The starting design is a 91-residue helical minibinder, and its target is a FAS1 domain-containing protein from unclassified Elusimicrobiota.

Starting design: ASRPERELAAVEELKGELQAILNMPGVEEQERAFMKKLAERRGDFVGLLGEEAVREVERLAREKSPLVGEVRLFAYLRIFELELEEEIARQ

Target, possibly one domain of the full protein: MQKSDYSLFAMAVRQGGLETVTGGTGPVTIFAPDNEAFEKLDSADRKRLFASKRWLARVVSYHMVAGYLSIGKIMELRRLETLEGGKLDVYPCDGISVNKAMVIEADIECRNGLVHGIDSVLFP

Folding the sequences together gives this model.
Amino acid sequence: MQKSDYSLFAMAVRQGGLETVTGGTGPVTIFAPDNEAFEKLDSADRKRLFASKRWLARVVSYHMVAGYLSIGKIMELRRLETLEGGKLDVYPCDGISVNKAMVIEADIECRNGLVHGIDSVLFP
Amino acid sequence: ASRPERELAAVEELKGELQAILNMPGVEEQERAFMKKLAERRGDFVGLLGEEAVREVERLAREKSPLVGEVRLFAYLRIFELELEEEIARQ
């Protein structure tokens, strides 16, 4: 995975104040929208997302699940509880989907967990 | 039907076959069925996506897991599908 492919989400993590989660000791699995997924947001949603640090932190944490969850494991679990507290539904629709987002890259290893790339931003 | 319309139909057929595999009970069965389907339909995937793309799918399926390979295959098919839809819209 090139860092530039997910640079907007990485920026959102920092601006939402969640970089300590990604640098912490517990394993974390992250569903990261690629940069193209951010470009799909209409201008109103994009503006609203970055206008409130509280909302941004909530949205970013909705992309994070505690544990080391491979793509195979999330297909077995089918429903995941996020750090935000809401749920993600995993099912075979147009490939493997997490809510309405297609998984486009899977099992990207990082220091304390995994990243799965997705084609749209998740909103609680 | 024009060439891009025929190719779009082929993409839809292959996606349906792959989707049926993802609907099977159990990840181990899904993985075995995917590897079999990939081998059986290799020529069709190459015809649509090119040899390099299919080799990358096969590499990921072996080096990481068949499901990781399948994720990449769906992503390539999605990109090609969008290109075909754009081509059809210009006609």

All structures and binding outcomes here come from computation, not from measurement.

The binder's fourth helix lays Val68, Val71 and Arg78 along a target loop running from Met102 to Asp107, with Phe74 against target Asp94 and Gly95. From the first helix, Lys15, Gln19 and Leu22 meet the target stretch from Pro92 to Ile96. Val27 in the second helix rests on a target helix, and Lys64 in the third hydrogen-bonds to the backbone of target Asp107.

Each mutant makes one replacement in the binder and is compared with the current lead, the best design so far.

What does Gln30Phe do in the second helix?

Prediction: Affinity is expected to stay about the same. The glutamine only grazes target Met75, and the phenylalanine finds no lasting partner. Binder Ala75 gains contact with target Ile104, while binder Gln19 and Val27 lose packing. The starting design remains the current lead.

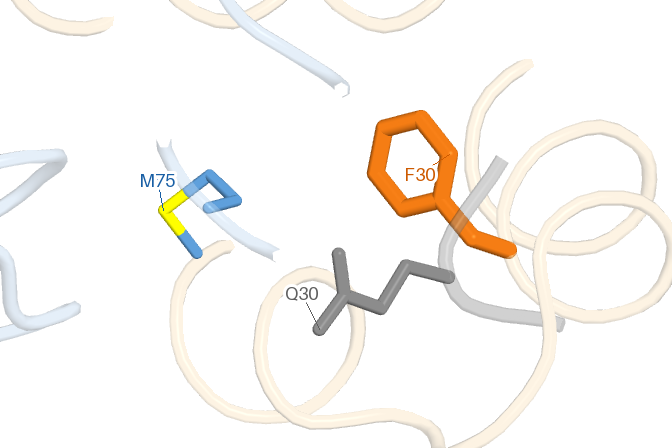
Gln30Phe near target Met75, with the old side chain in gray, the new one in orange and the target in blue. Dashes in these pictures mark polar contacts in a single prediction; the text follows the consensus of the predictions, so the two can differ.

How does Gln19Val fare in the first helix?

Prediction: This mutant has lower predicted affinity and is set aside. Glutamine hydrogen-bonds to the backbone of target Pro92, Asp94 and Gly95, which a valine side chain cannot do. That is a plausible cause, though the mutant cannot be placed reliably on the target.

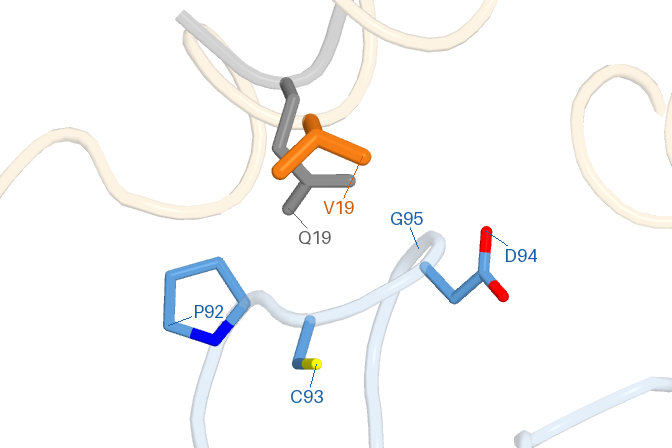
Gln19Val overlaid on the earlier pose, with target Pro92, Cys93, Asp94 and Gly95.

What about Arg72Ile in the fourth helix?

Prediction: The replacement is expected to reduce affinity, so Arg72 stays. The arginine makes only glancing contact with target Glu105, and the mutant's binding position is uncertain. A positive charge near that glutamate may help, but the contacts do not settle it.

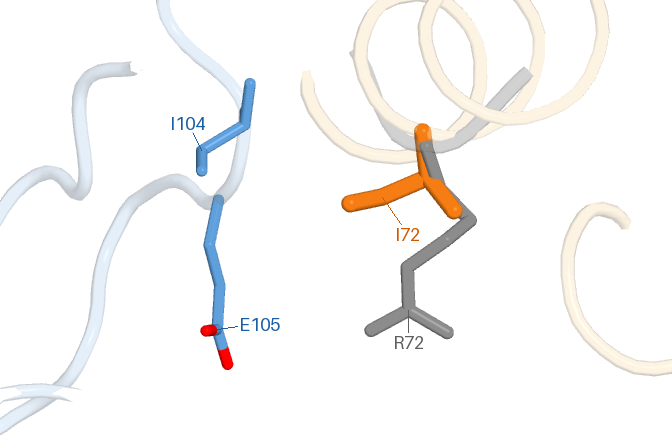
Arg72Ile overlaid on the earlier pose, with target Ile104 and Glu105.

What follows from Glu70Phe, on the same helix?

Prediction: Predicted affinity is much higher, and this mutant becomes the current lead. The glutamate has no stable target contact, while the ring lightly brushes target Gly95. Binder Gln19 shifts its packing from target Pro92 to Gly95, which binder Leu22 no longer touches. These small changes hardly explain so large a gain, though removing a negative charge near an acidic target loop may contribute.

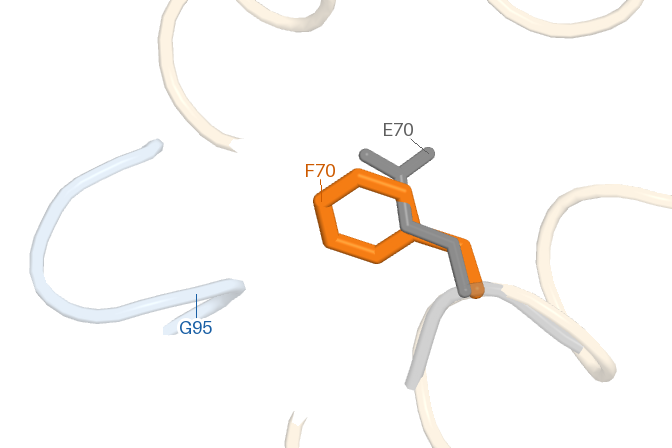
Glu70Phe beside target Gly95.

Does Phe80Val, further along that helix, change anything?

Prediction: It is expected to enhance affinity and is carried forward. Neither side chain has a persistent contact with the target, but binder Arg78 now packs against target Asp119, its salt-bridge partner. The effect is presumably indirect, perhaps through how the fourth helix settles within the binder.

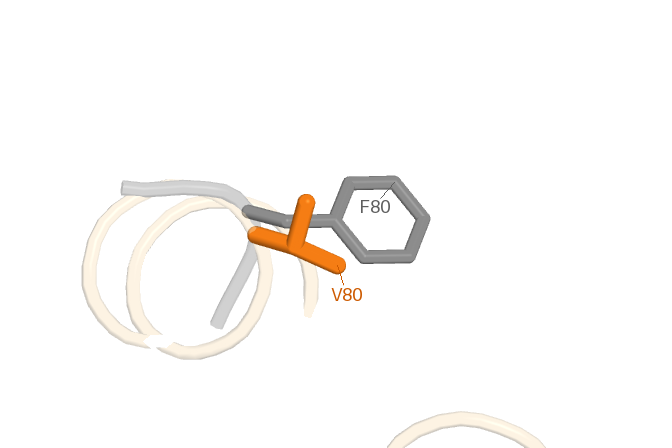
Phe80Val, with no target residue near enough to show.

What happens with Ala75Arg, also in the fourth helix?

Prediction: The mutant's predicted affinity is higher, and Arg75 joins the current lead. Alanine scarcely reaches target Met102 and Ile104. Arginine lies against target Ile104 and forms a salt bridge with Glu105 next to it. Its long stem and charged tip seem well suited to a hydrophobic residue beside an acidic one.

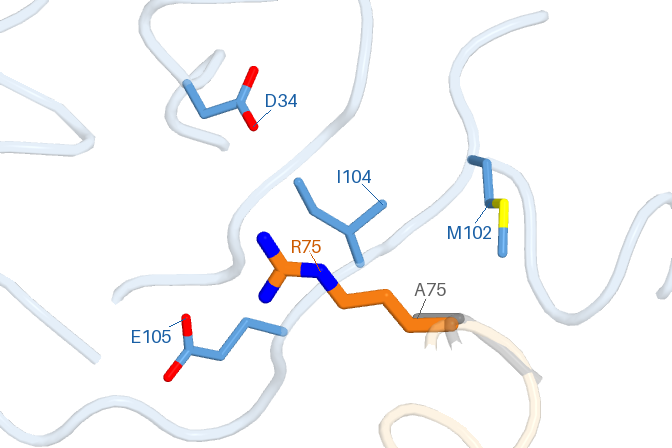
Ala75Arg with target Asp34, Met102, Ile104 and Glu105.

How does the second helix take Val27Pro?

Prediction: Predicted affinity falls, and valine is retained. Valine rests on target Gly72 and Glu76, whereas proline keeps only Glu76, and binder Phe70 loses its packing on target Gly95. Proline's constrained backbone may also reshape this part of the binder.

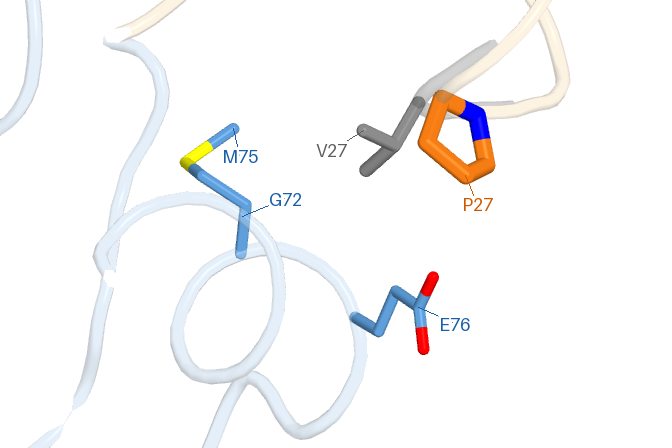
Val27Pro with target Gly72, Met75 and Glu76.

What is the effect of Leu22Ala in the first helix?

Prediction: Little change in affinity is expected, and Leu22 stays. Leucine touches target Met75, Pro92 and Ile96, while alanine reaches only Pro92. Other contacts may compensate, since binder Asn23 now meets target Pro92 and binder Phe70 meets target Ile96.

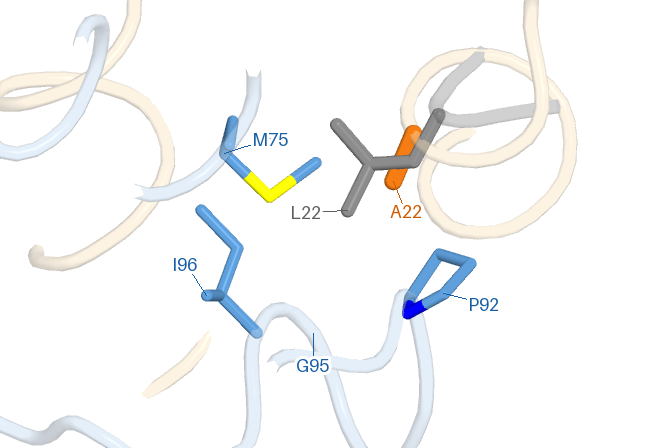
Leu22Ala with target Met75, Pro92, Gly95 and Ile96.

Back on the fourth helix, what does Val68Phe do?

Prediction: It is expected to reduce affinity sharply and is dropped. Both side chains sit against target Ala106 and Asp107, but the mutant loses the hydrogen bond from binder Lys64 to the backbone of target Asp107. The bulkier ring may hold the two surfaces apart where valine fits snugly.

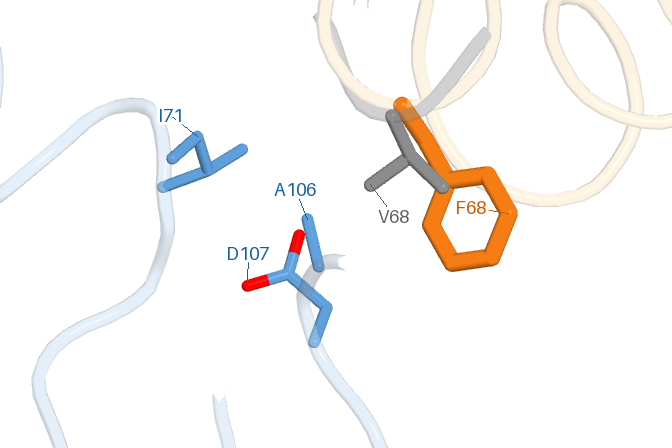
Val68Phe with target Ile71, Ala106 and Asp107.

And Phe74Leu, along the same face?

Prediction: Predicted affinity is much lower, so Phe74 remains. The ring covers target Asp94, Gly95 and Met102, while leucine only skims the last two. Binder Leu22 trades target Pro92 for Gly95 and binder Leu67 reaches target Ile71, but binder Gln19 and Phe70 both lose packing on target Gly95. Glycine leaves its backbone exposed, and a broad, flat ring probably covers that surface better than a branched chain.

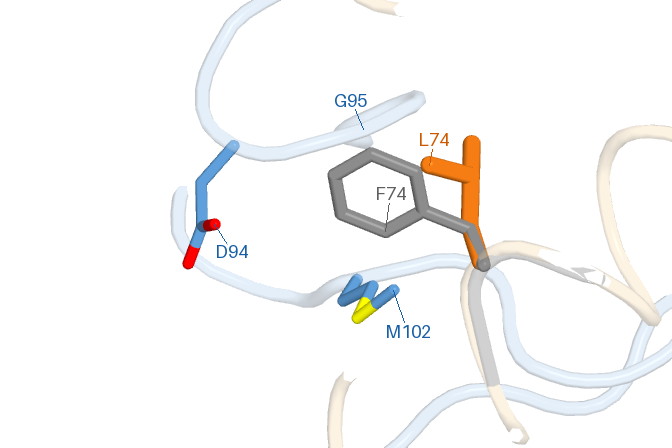
Phe74Leu with target Asp94, Gly95 and Met102.

How does Arg75Ile compare with the current lead?

Prediction: A large drop in affinity is expected, and the mutant is discarded. Isoleucine keeps the contact with target Ile104 and adds Met102, but gives up the salt bridge to target Glu105. Binder Phe70 also slips off target Gly95. New contacts from binder Val27 to target Met75 and binder Arg78 to target Asp94 apparently cannot compensate.

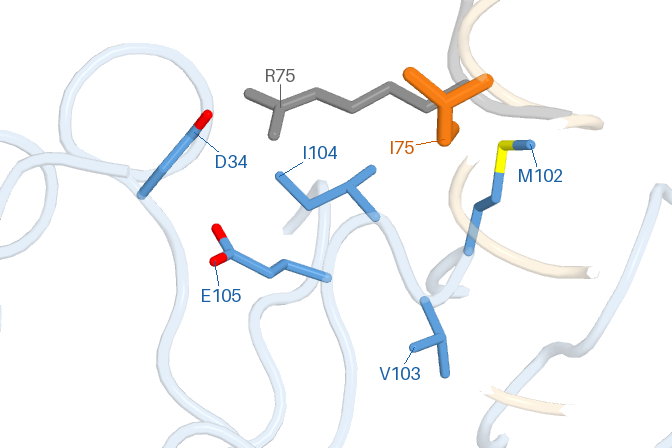
Arg75Ile with target Asp34 and Met102 through Glu105.

What about Arg75Lys at the same position?

Prediction: Predicted affinity is essentially unchanged, and arginine stays. Lysine still leans on target Ile104 but makes no salt bridge with Glu105 beside it. That particular bridge therefore looks dispensable, and a long, positively charged side chain may be enough.

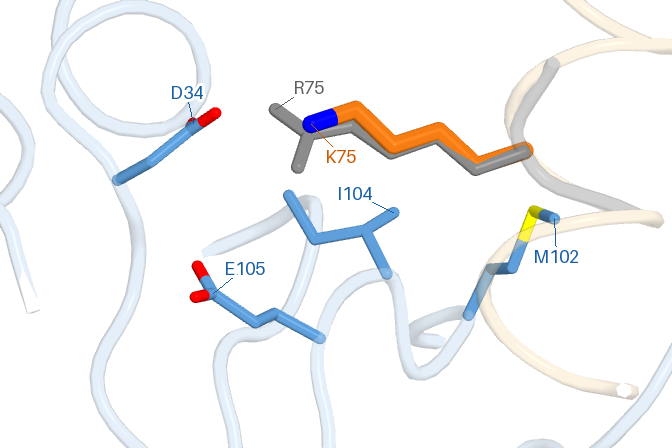
Arg75Lys with target Asp34, Met102, Ile104 and Glu105.

Returning to the first helix, what does Gln19Lys do?

Prediction: This replacement is expected to reduce affinity and is not kept. The new lysine and binder Lys15 both form salt bridges with target Asp94. Gone, however, are glutamine's hydrogen bonds to the backbone of target Pro92, Asp94 and Gly95, and its packing on target Cys93 and Gly95. Together with the valine mutant, this suggests that the amide's fit to the backbone matters more than pairing charges.

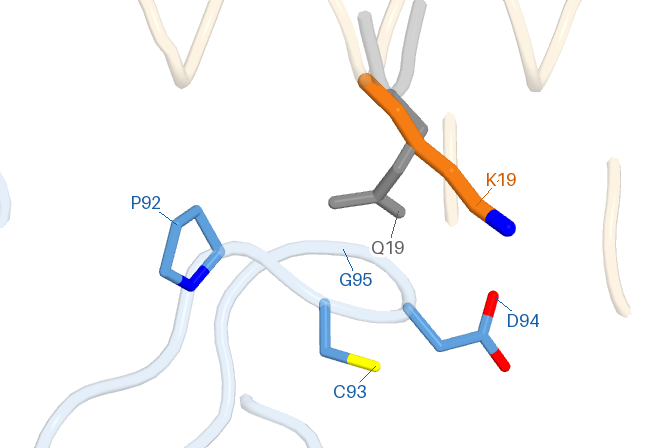
Gln19Lys with target Pro92, Cys93, Asp94 and Gly95.

One helical turn along, how does Asn23Trp fare?

Prediction: The mutant is about level with the current lead in predicted affinity and is not adopted. Tryptophan turns a faint touch on target Pro92 into real packing, and binder Arg78 gains a salt bridge with target Asp94. The added contacts bring no clear benefit.

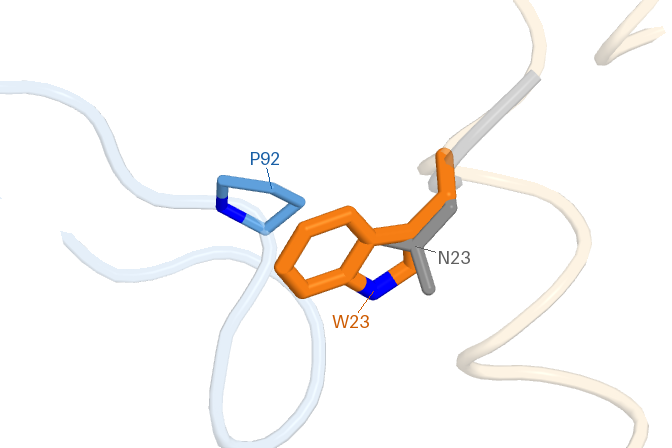
Asn23Trp beside target Pro92.

What comes of Ala33Gly in the second helix?

Prediction: Predicted affinity holds steady, and Ala33 is kept. Neither residue engages the target consistently. Glycine tends to loosen a helix, but any such cost does not show in this outcome.

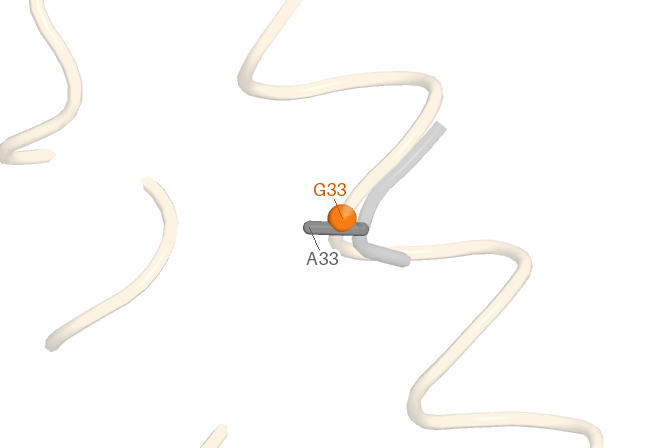
Ala33Gly, with no target residue near enough to show.

What does Arg78Leu do in the fourth helix?

Prediction: Affinity is predicted to be far lower, so Arg78 stays. Arginine lies against target Met102 and forms a salt bridge with target Asp119. Leucine has neither the reach nor the charge to do both, which is a likely explanation, although no dependable pose emerges for the mutant.

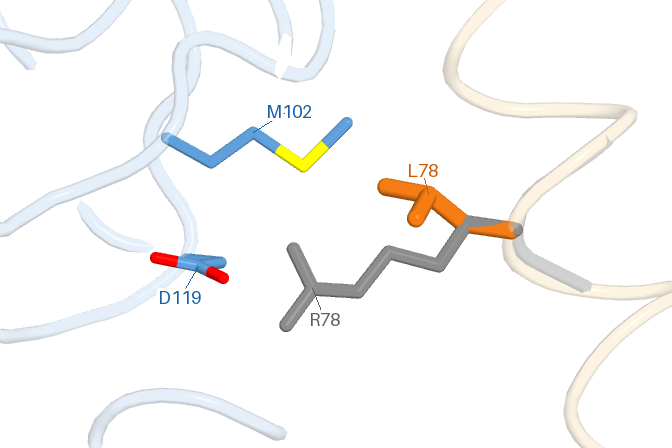
Arg78Leu overlaid on the earlier pose, with target Met102 and Asp119.

How does the first helix respond to Asn23Ile?

Prediction: No real shift in affinity is expected, and the current lead stands. Asparagine only just reaches target Pro92, and isoleucine holds no lasting contact, so there seems little to lose.

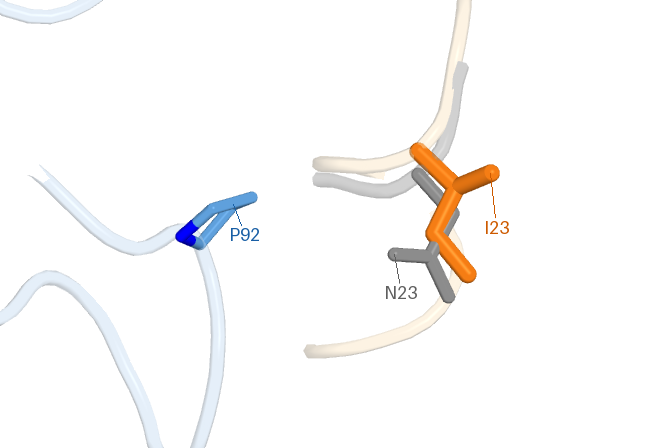
Asn23Ile beside target Pro92.

What happens with Arg75Asp in the fourth helix?

Prediction: Predicted affinity is lower, and arginine is retained. Aspartate still touches target Ile104, but the salt bridge to target Glu105 disappears, as does the one between binder Arg78 and target Asp119. A negative charge probably suits this acidic patch poorly. Charge cannot be the whole story, since neutral isoleucine costs even more.

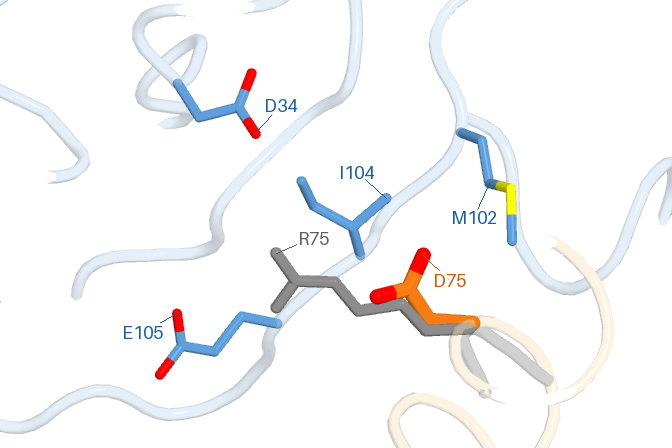
Arg75Asp with target Asp34, Met102, Ile104 and Glu105.

What does Asn23Asp do in the first helix?

Prediction: It leaves predicted affinity about where it is, and Asn23 stays. Both side chains merely brush target Pro92. With tryptophan and isoleucine also tolerated, this looks like a permissive spot on the rim of the interface.

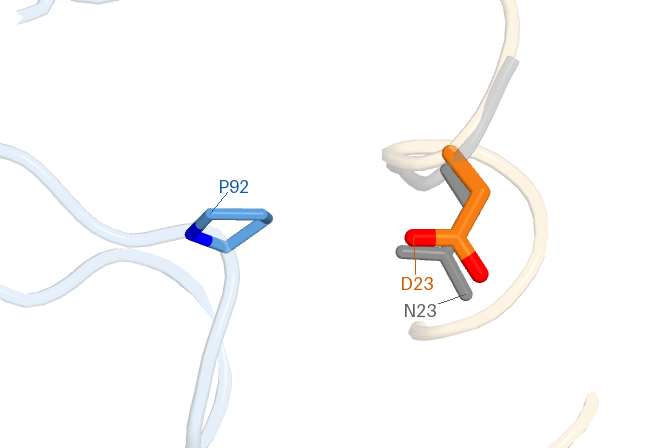
Asn23Asp beside target Pro92.

The best design overall carries Glu70Phe, Ala75Arg and Phe80Val. Its predicted affinity is much higher than that of the starting design, and its interface is modelled with confidence.

Final design: ASRPERELAAVEELKGELQAILNMPGVEEQERAFMKKLAERRGDFVGLLGEEAVREVERLAREKSPLVGFVRLFRYLRIVELELEEEIARQ

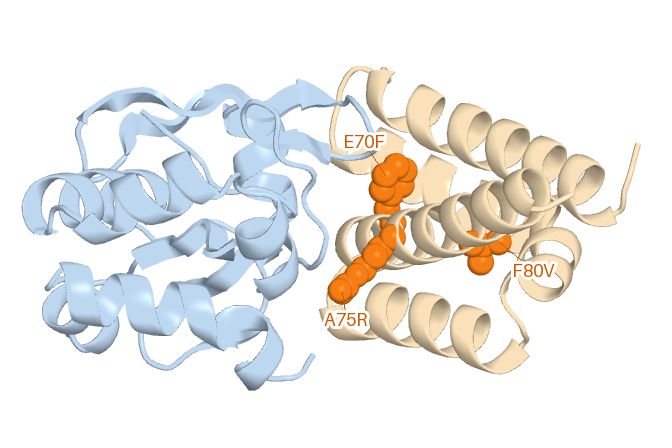
The final complex, with the target in pale blue, the binder in pale orange and the side chains that differ from the start as orange spheres.

So what does this target want from a binder? The predictions favor a helix that combines close packing with positive charge along the target loop from Met102 to Asp107. On the binder, that means a compact valine at 68, an aromatic ring at 74, arginine or lysine at 75, and arginine at 78 to reach target Asp119. Binder Val71 and Lys64 also contact this loop, though neither is tested by replacement. Phenylalanine at binder position 70, arginine at 72 and valine at 80 are favored despite little or no direct contact.

Elsewhere on the binder, the predictions favor glutamine at 19 to hydrogen-bond with the target backbone, and valine at 27 against the target helix. Positions 22, 23, 30 and 33 tolerate the replacements tried. The changes to avoid are a bulky ring at 68, a smaller aliphatic chain at 74, isoleucine or aspartate at 75, proline at 27, and giving up the amide at 19 or the arginines at 72 and 78.